Designing a minibinder against a Rieske domain-containing protein

One leucine stands out on the target, a Rieske domain-containing protein from Caulobacterales. It lies on a strand that pairs with the starting binder's second strand, and the binder's first helix closes over its side chain. All structures and outcomes here are computed predictions, with no measured affinities behind them.

Target: MSKAPRKRDEVTWSCEFQIEIVSRRWLAEIEGLVDGQKVFVGRLFLHGKELEDWATLHEVNSPALFASEGRAKTCPICNSHYTTLHGSVSFVDPEVVGRKLILAGNGIFISEAEVTHRNLRTPSGVFKPRVISFTGPAS

Starting binder: GPPPKYDPSKPPVKITITIKGNNVTIRIEGPKEEDAEEALDAIKKYLDKGLFKALLKAALEGDKERIEDVKGKIAQLLSKKLNRKVKVNVILQ

Backbone model:
């Protein structure tokens, strides 16, 4: 059975906190989505004490994405290159098919099925996840 | 010489990033809890996730020269924002 692109998937970035540091309250809302994915959870210690309300979240070798109205930017401090996530945002790498959670660009992406099944919402002080969208060549 | 990028009379804050494969631990230590809390706030506000991802990628590749470069940029950025020396230590396990 072949897989087709999902044109309805869309996520709005709504949190200004850095992706790499997230609340554990939010992580509880996505419990199990990290398992078996390329996304990992880290720990934070402040003055010798673990911050039990916070964690880091990261992905190694993030899949490539495309933003139809995105603009290339270079951070003037760290020289990192990124594209703003404007317009239609989708992945072009077929690796993303079947994935439930992806960190790419400056966004956190969750499959539409998981957003719906978990009724994911933007808690106060946390971002709204983006929905995974894949627009690749015809399979 | 060029002006200091931070107030050298303020005690430093230390950030230790421990990387074991894909697992990351961040420890923030200062002379007082308030100093460590301020440093965490600066990380959340000013540390571009691209810099952090570059550090993780360099660590995964075992690129020690790149690790030194990126951690230096992180230390310089945070030292400027906190107006005090920030020492960044990276431990690969």
């Amino acid at each position: 059975m072949s897989k087709a692109p999902r044109k309805r998937d869309e996520v709005t970035w709504s949190c200004e906190f850095q992706i790499e540091i997230v609340s554990r309250r939010w992580l509880a809302e996505i419990e199990g989505l990290v398992d078996g994915q390329k996304v990992f959870v880290g720990r934070l210690f402040l003055h010798g004490k673990e911050l039990e309300d916070w964690a880091t979240l990261h992905e190694v070798n993030s899949p490539a994405l495309f933003a139809s109205e995105g603009r290339a930017k270079t951070c003037p401090i760290c020289n990192s290159h990124y594209t703003t996530l404007h317009g239609s945002v989708s992945f072009v790498d077929p690796e993303v098919v079947g994935r439930k959670l992806i960190l790419a660009g400056n966004g956190i992406f969750i499959s539409e099925a998981e957003v719906t099944h978990r009724n994911l919402r933007t808690p106060s002080g946390v971002f709204k996840p983006r929905v995974i969208s894949f627009t690749g060549p015809a399979s | 010489g060029p002006p200091p990028k931070y107030d050298p009379s303020k005690p430093p804050v230390k950030i230790t990033i421990t990387i074991k494969g894909n697992n990351v631990t961040i420890r923030i230590e200062g002379p007082k809890e308030e100093d460590a809390e301020e440093a965490l706030d600066a990380i959340k506000k000013y540390l571009d996730k691209g810099l952090f991802k570059a550090l993780l990628k360099a660590a995964l590749e075992g690129d020690k020269e790149r690790i030194e470069d990126v951690k230096g940029k992180i230390a310089q950025l945070l030292s400027k924002k906190l107006n005090r020396k920030v020492k960044v230590n990276v431990i690969l396990q």

That leucine is the target's L46. Each round edits the current lead, initially the starting binder, and is compared with it.

Round 1 makes I43T in the binder's first helix, where isoleucine grazes target Q18 and I21. The result is a predicted loss. Threonine still brushes Q18 but misses I21, and binder A36 gains contact with target H47. The smaller, more polar side chain probably covers the nonpolar I21 less well.

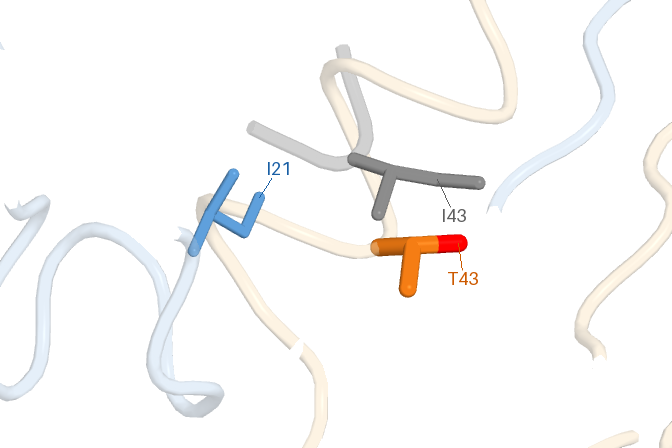
I43T near target I21, with the old side chain gray, the new one orange and target residues blue. The close-ups each come from a single predicted structure, whose polar contacts are dashed; some don't hold up in repeat predictions, and the text doesn't count them.

Round 2 tries L47I at a loop residue in light contact with target Q18. It comes out far behind in the prediction, with no reliable bound arrangement. So faint a contact does not explain this, though branching next to the backbone may strain the loop.

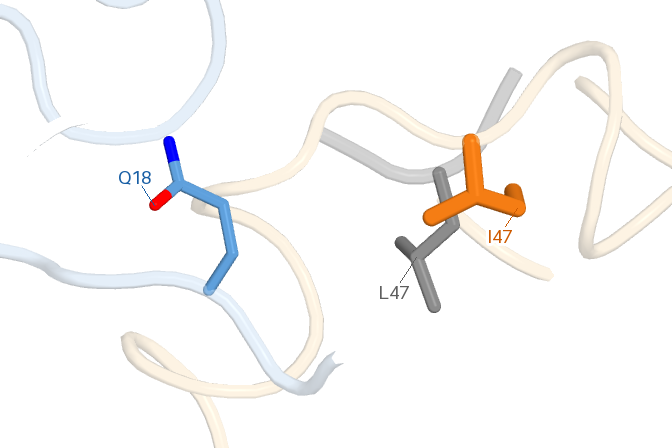
L47I beside target Q18.

In round 3, G50N replaces a second-helix glycine that only skims target S80. The edit is predicted to stabilize the complex and is kept. Asparagine rests against S80, and binder K53 gains contact with target E59. A small polar side chain plausibly fills empty space beside the serine.

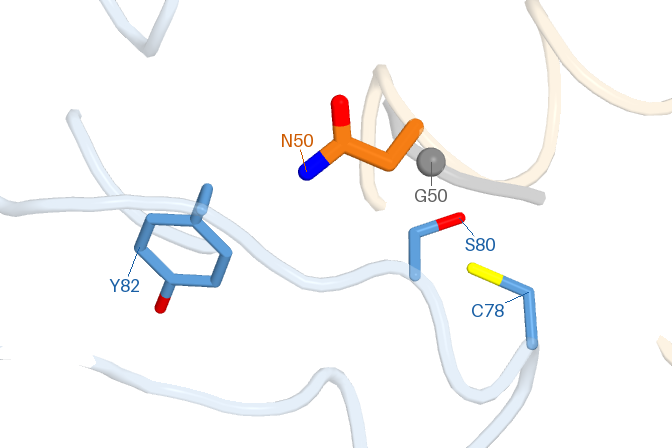
G50N with target C78, S80 and Y82.

Round 4 makes N22K. This loop asparagine lies against target F40, hydrogen bonds to the G36 backbone and pairs its own backbone with V41. The variant comes out ahead in the prediction and becomes the current lead. Lysine keeps the F40 and V41 contacts, bonds to the Q37 backbone instead of G36, and lies along K38 and V39. Its greater reach is the likely benefit.

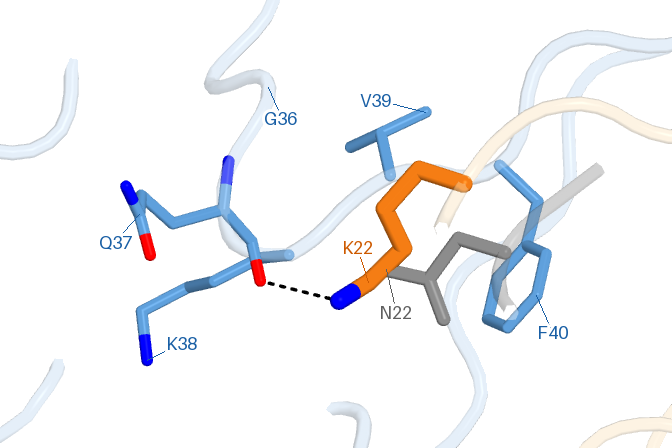
N22K along target G36 to F40.

Round 5 changes that lysine, which spans target Q37 to V41, with K22W. The prediction is essentially unchanged, and lysine stays. Tryptophan covers G36 through F40 and retains the V41 pairing, but the Q37 hydrogen bond goes, as does binder K57's contact with target V60. Added surface may offset those losses.

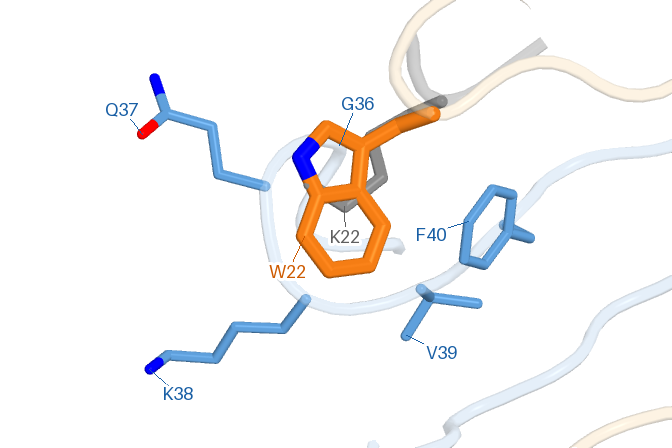
K22W along target G36 to F40.

Round 6 tests L56K in the second helix, where leucine nestles against target F40, H58 and V60. A large predicted loss follows, and the binder cannot be placed with confidence. Burying a charge in this mostly nonpolar patch is probably costly.

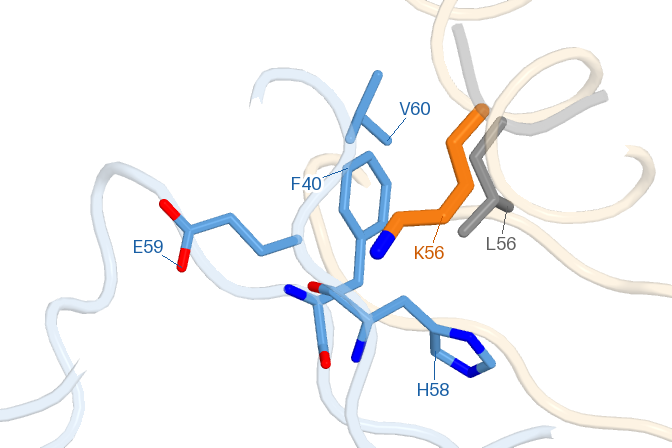
L56K, overlaid on the earlier pose, with target F40, H58, E59 and V60.

Round 7 applies K44L to a first-helix lysine resting on target I21. This is predicted to destabilize the complex. Leucine meets target F17 and forms a backbone hydrogen bond with Q18, but binder K49 loses its backbone bond to F17 and its packing against F17 and I19. The new contacts seem to come at the expense of better ones.

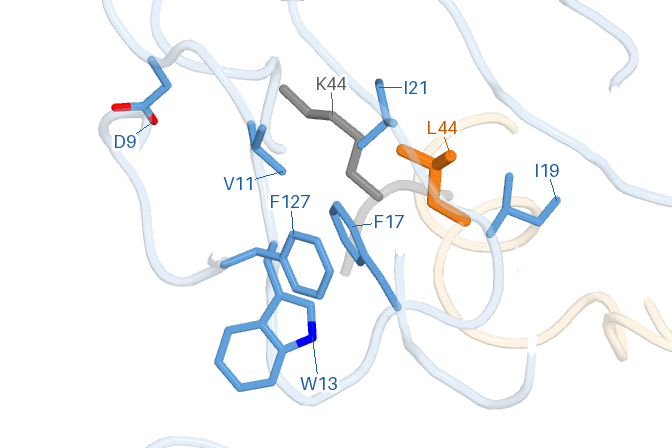
K44L near target F17, I19 and I21.

Round 8 combines E33N and K49I. Binder E33 leans on target H47, while K49 lies along F17 to I19, forms a salt bridge with E20 and hydrogen bonds to the backbones of F17 and G105. The pair falls far behind in the prediction, with no dependable pose. Isoleucine cannot make a salt bridge, a plausible cause, but the two edits cannot be separated.

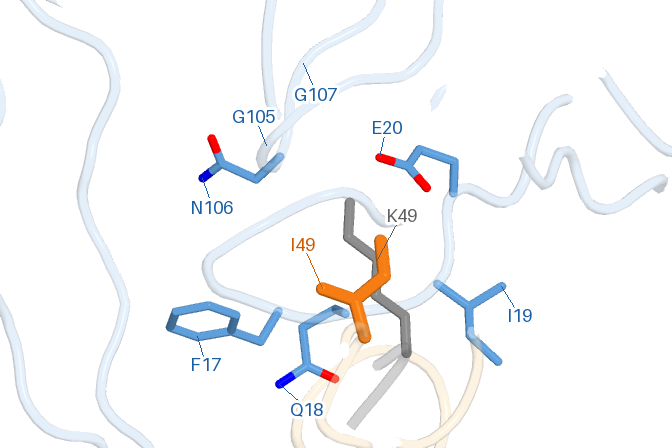
K49I with target F17 to E20 and G105 to G107.

Round 9 makes F52L in the second helix, where the ring contacts target I19 and H58. The predicted loss is large. Leucine touches both residues still, yet binder K22 and V24 lose their backbone bonds to target V41, and binder L47 loses target I19. The ring's bulk may hold the neighboring parts of the interface in position.

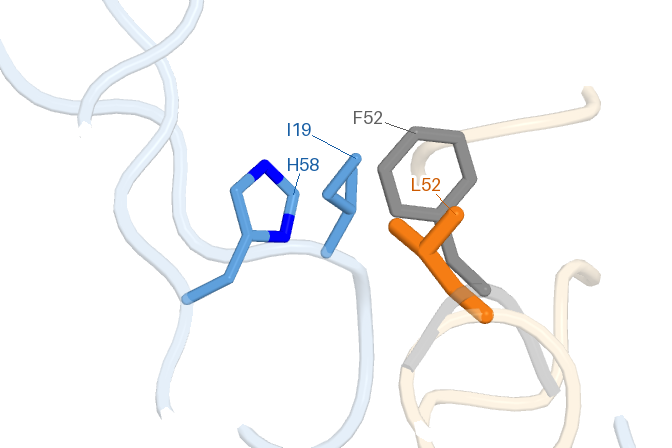
F52L with target I19 and H58.

In round 10, L60K alters a second-helix leucine lying against target F40. The edit is predicted to destabilize the complex severely, leaving no trustworthy pose. As at position 56, a charged group seems a poor replacement for nonpolar cover on F40.

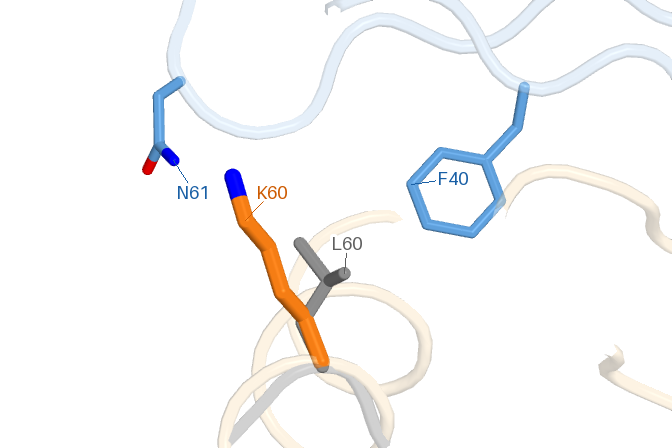
L60K, overlaid on the earlier pose, with target F40 and N61.

Round 11 tries K32R at a loop lysine that grazes target H47. The prediction stays about level, and the edit is not kept. Arginine makes equally light contact, as might be expected of a similar residue at the rim.

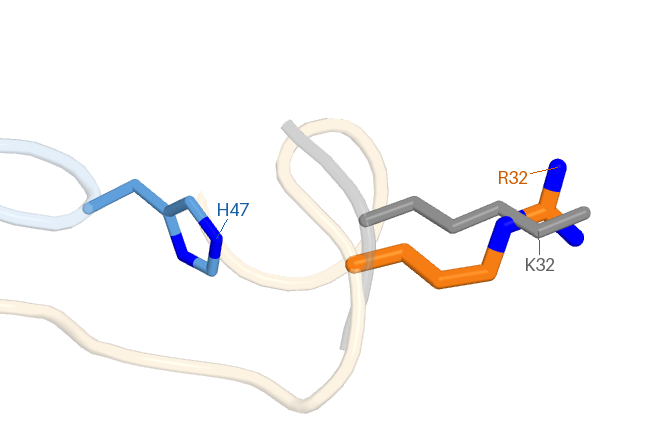
K32R beside target H47.

Round 12 pairs K22D, at the lysine along target Q37 to V41, with E33D, at the glutamate on target H47. Together they bring a large predicted loss and no convincing placement. Both side chains become shorter and position 22 reverses charge, so either edit could be responsible.

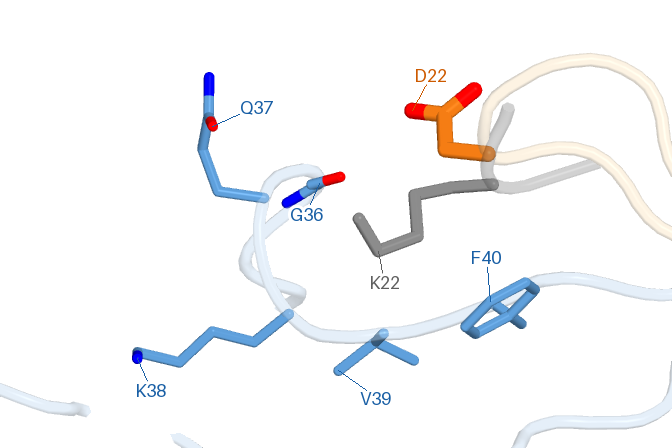
K22D, overlaid on the earlier pose, along target G36 to F40.

Round 13 makes E33Y and K49H, replacing the glutamate on target H47 and the lysine bridging to target E20. This variant comes out far behind in the prediction. The binder shifts, with tyrosine against target L46 and H47 and histidine over at C75. Binder L40 and L77 gain contacts, but binder E37 leaves L46 and the backbone pairing with target V41 is lost. Losing the lysine's interactions may loosen the binder, though tyrosine could also displace it.

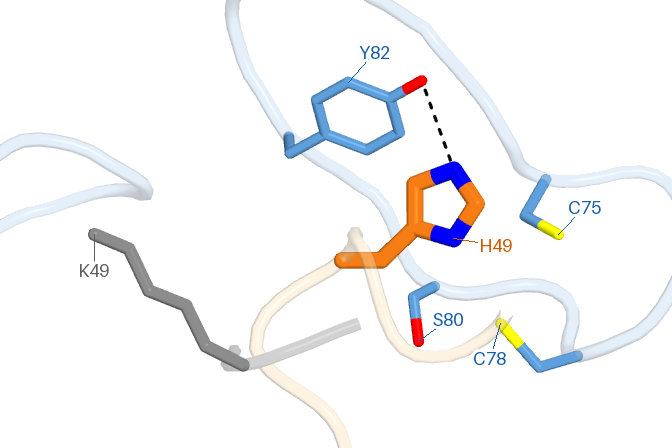
K49H, with the old binder overlaid on the new pose, near target C75, C78, S80 and Y82.

Round 14 tests G30N just past the binder's second strand, where the glycine backbone hydrogen bonds to target H47. The outcome is a steep predicted loss, without a well-defined complex. The turn may need glycine's flexibility or lack room for a side chain.

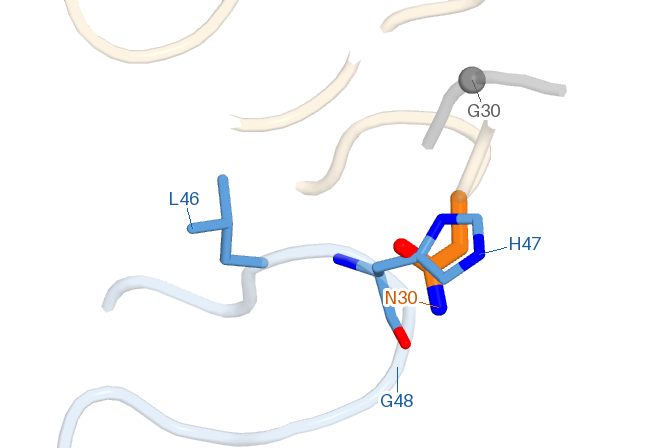
G30N, overlaid on the earlier pose, with target L46, H47 and G48.

Round 15 applies A36Q to a first-helix alanine sitting against target L46. It is predicted to destabilize the complex greatly, and no reliable pose emerges. Glutamine is probably too large and polar for this close fit.

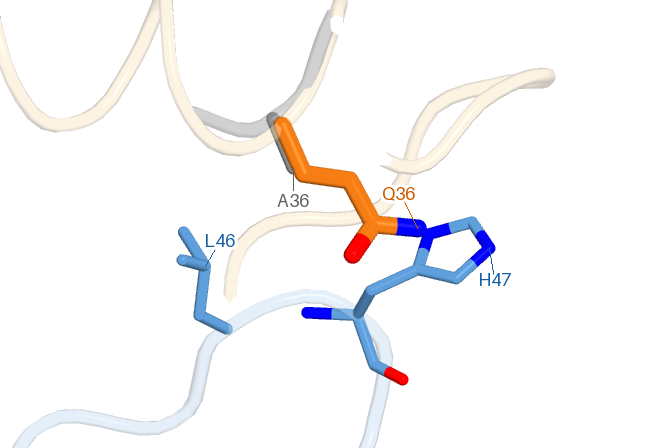
A36Q, overlaid on the earlier pose, with target L46 and H47.

Round 16 combines K22M and D48P. The lysine runs along target Q37 to V41, and the loop aspartate touches target C78 and hydrogen bonds to S80. The pair yields a predicted gain and becomes the current lead. Methionine keeps the Q37 to F40 packing and V41 pairing without the Q37 hydrogen bond, while proline contacts target C15. Methionine preserves reach and proline may stiffen the loop, but neither can be credited alone.

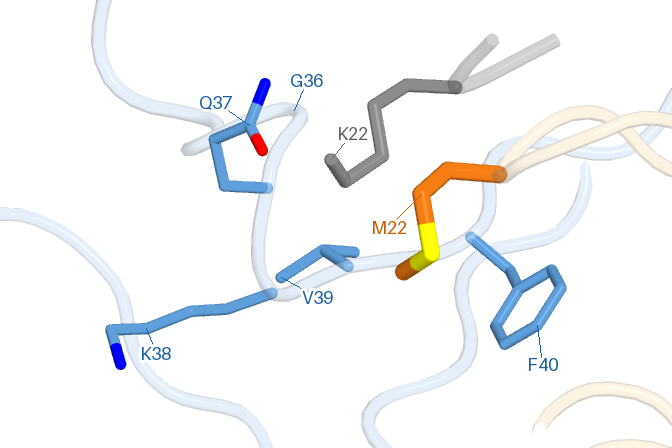
K22M along target G36 to F40.

Round 17 makes L51W at a second-helix leucine touching target C78. It comes out behind in the prediction. Tryptophan reaches target I77 as well as C78, but binder L47 loses target I19, suggesting that the bulky ring nudges the adjacent loop.

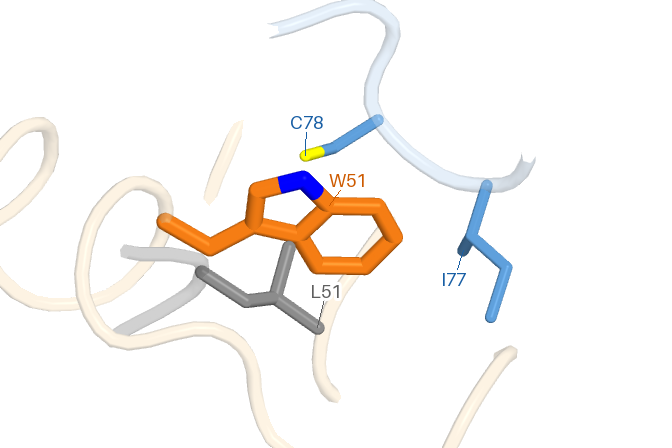
L51W with target I77 and C78.

The best design is the round 16 variant, carrying N22M, D48P and G50N relative to the start. Its predicted gain over the starting binder is large, and its interface is modelled with confidence.

Final binder: GPPPKYDPSKPPVKITITIKGMNVTIRIEGPKEEDAEEALDAIKKYLPKNLFKALLKAALEGDKERIEDVKGKIAQLLSKKLNRKVKVNVILQ

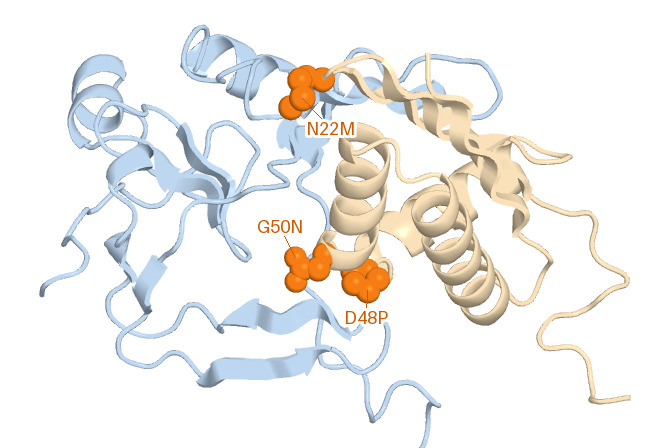
The final complex, with the target pale blue, the binder pale orange and side chains that differ from the start as orange spheres.

The predictions favor a binder whose residues 22 to 30 pair backbone to backbone along target V41 to H47, with glycine at binder position 30 and a small alanine at 36 against target L46. The target surface formed by I19, F40, H58 and V60 is best met by phenylalanine at binder position 52 and leucines at 56 and 60. Binder position 22 favors a long side chain along target Q37 to F40, and position 50 a small polar one beside target S80. Lysine at binder position 49, bridging to target E20, and glutamate at 33 look worth keeping, although they were only changed alongside other edits. Proline at 48 likewise has support only in combination with methionine at 22.

The predictions disfavor lysine at binder positions 56 and 60, added bulk at 30, 36 and 51, and smaller side chains at 43 and 52. They also favor keeping lysine at 44 and leucine at 47, a reminder that extra contacts or a conservative swap can still bring a predicted loss.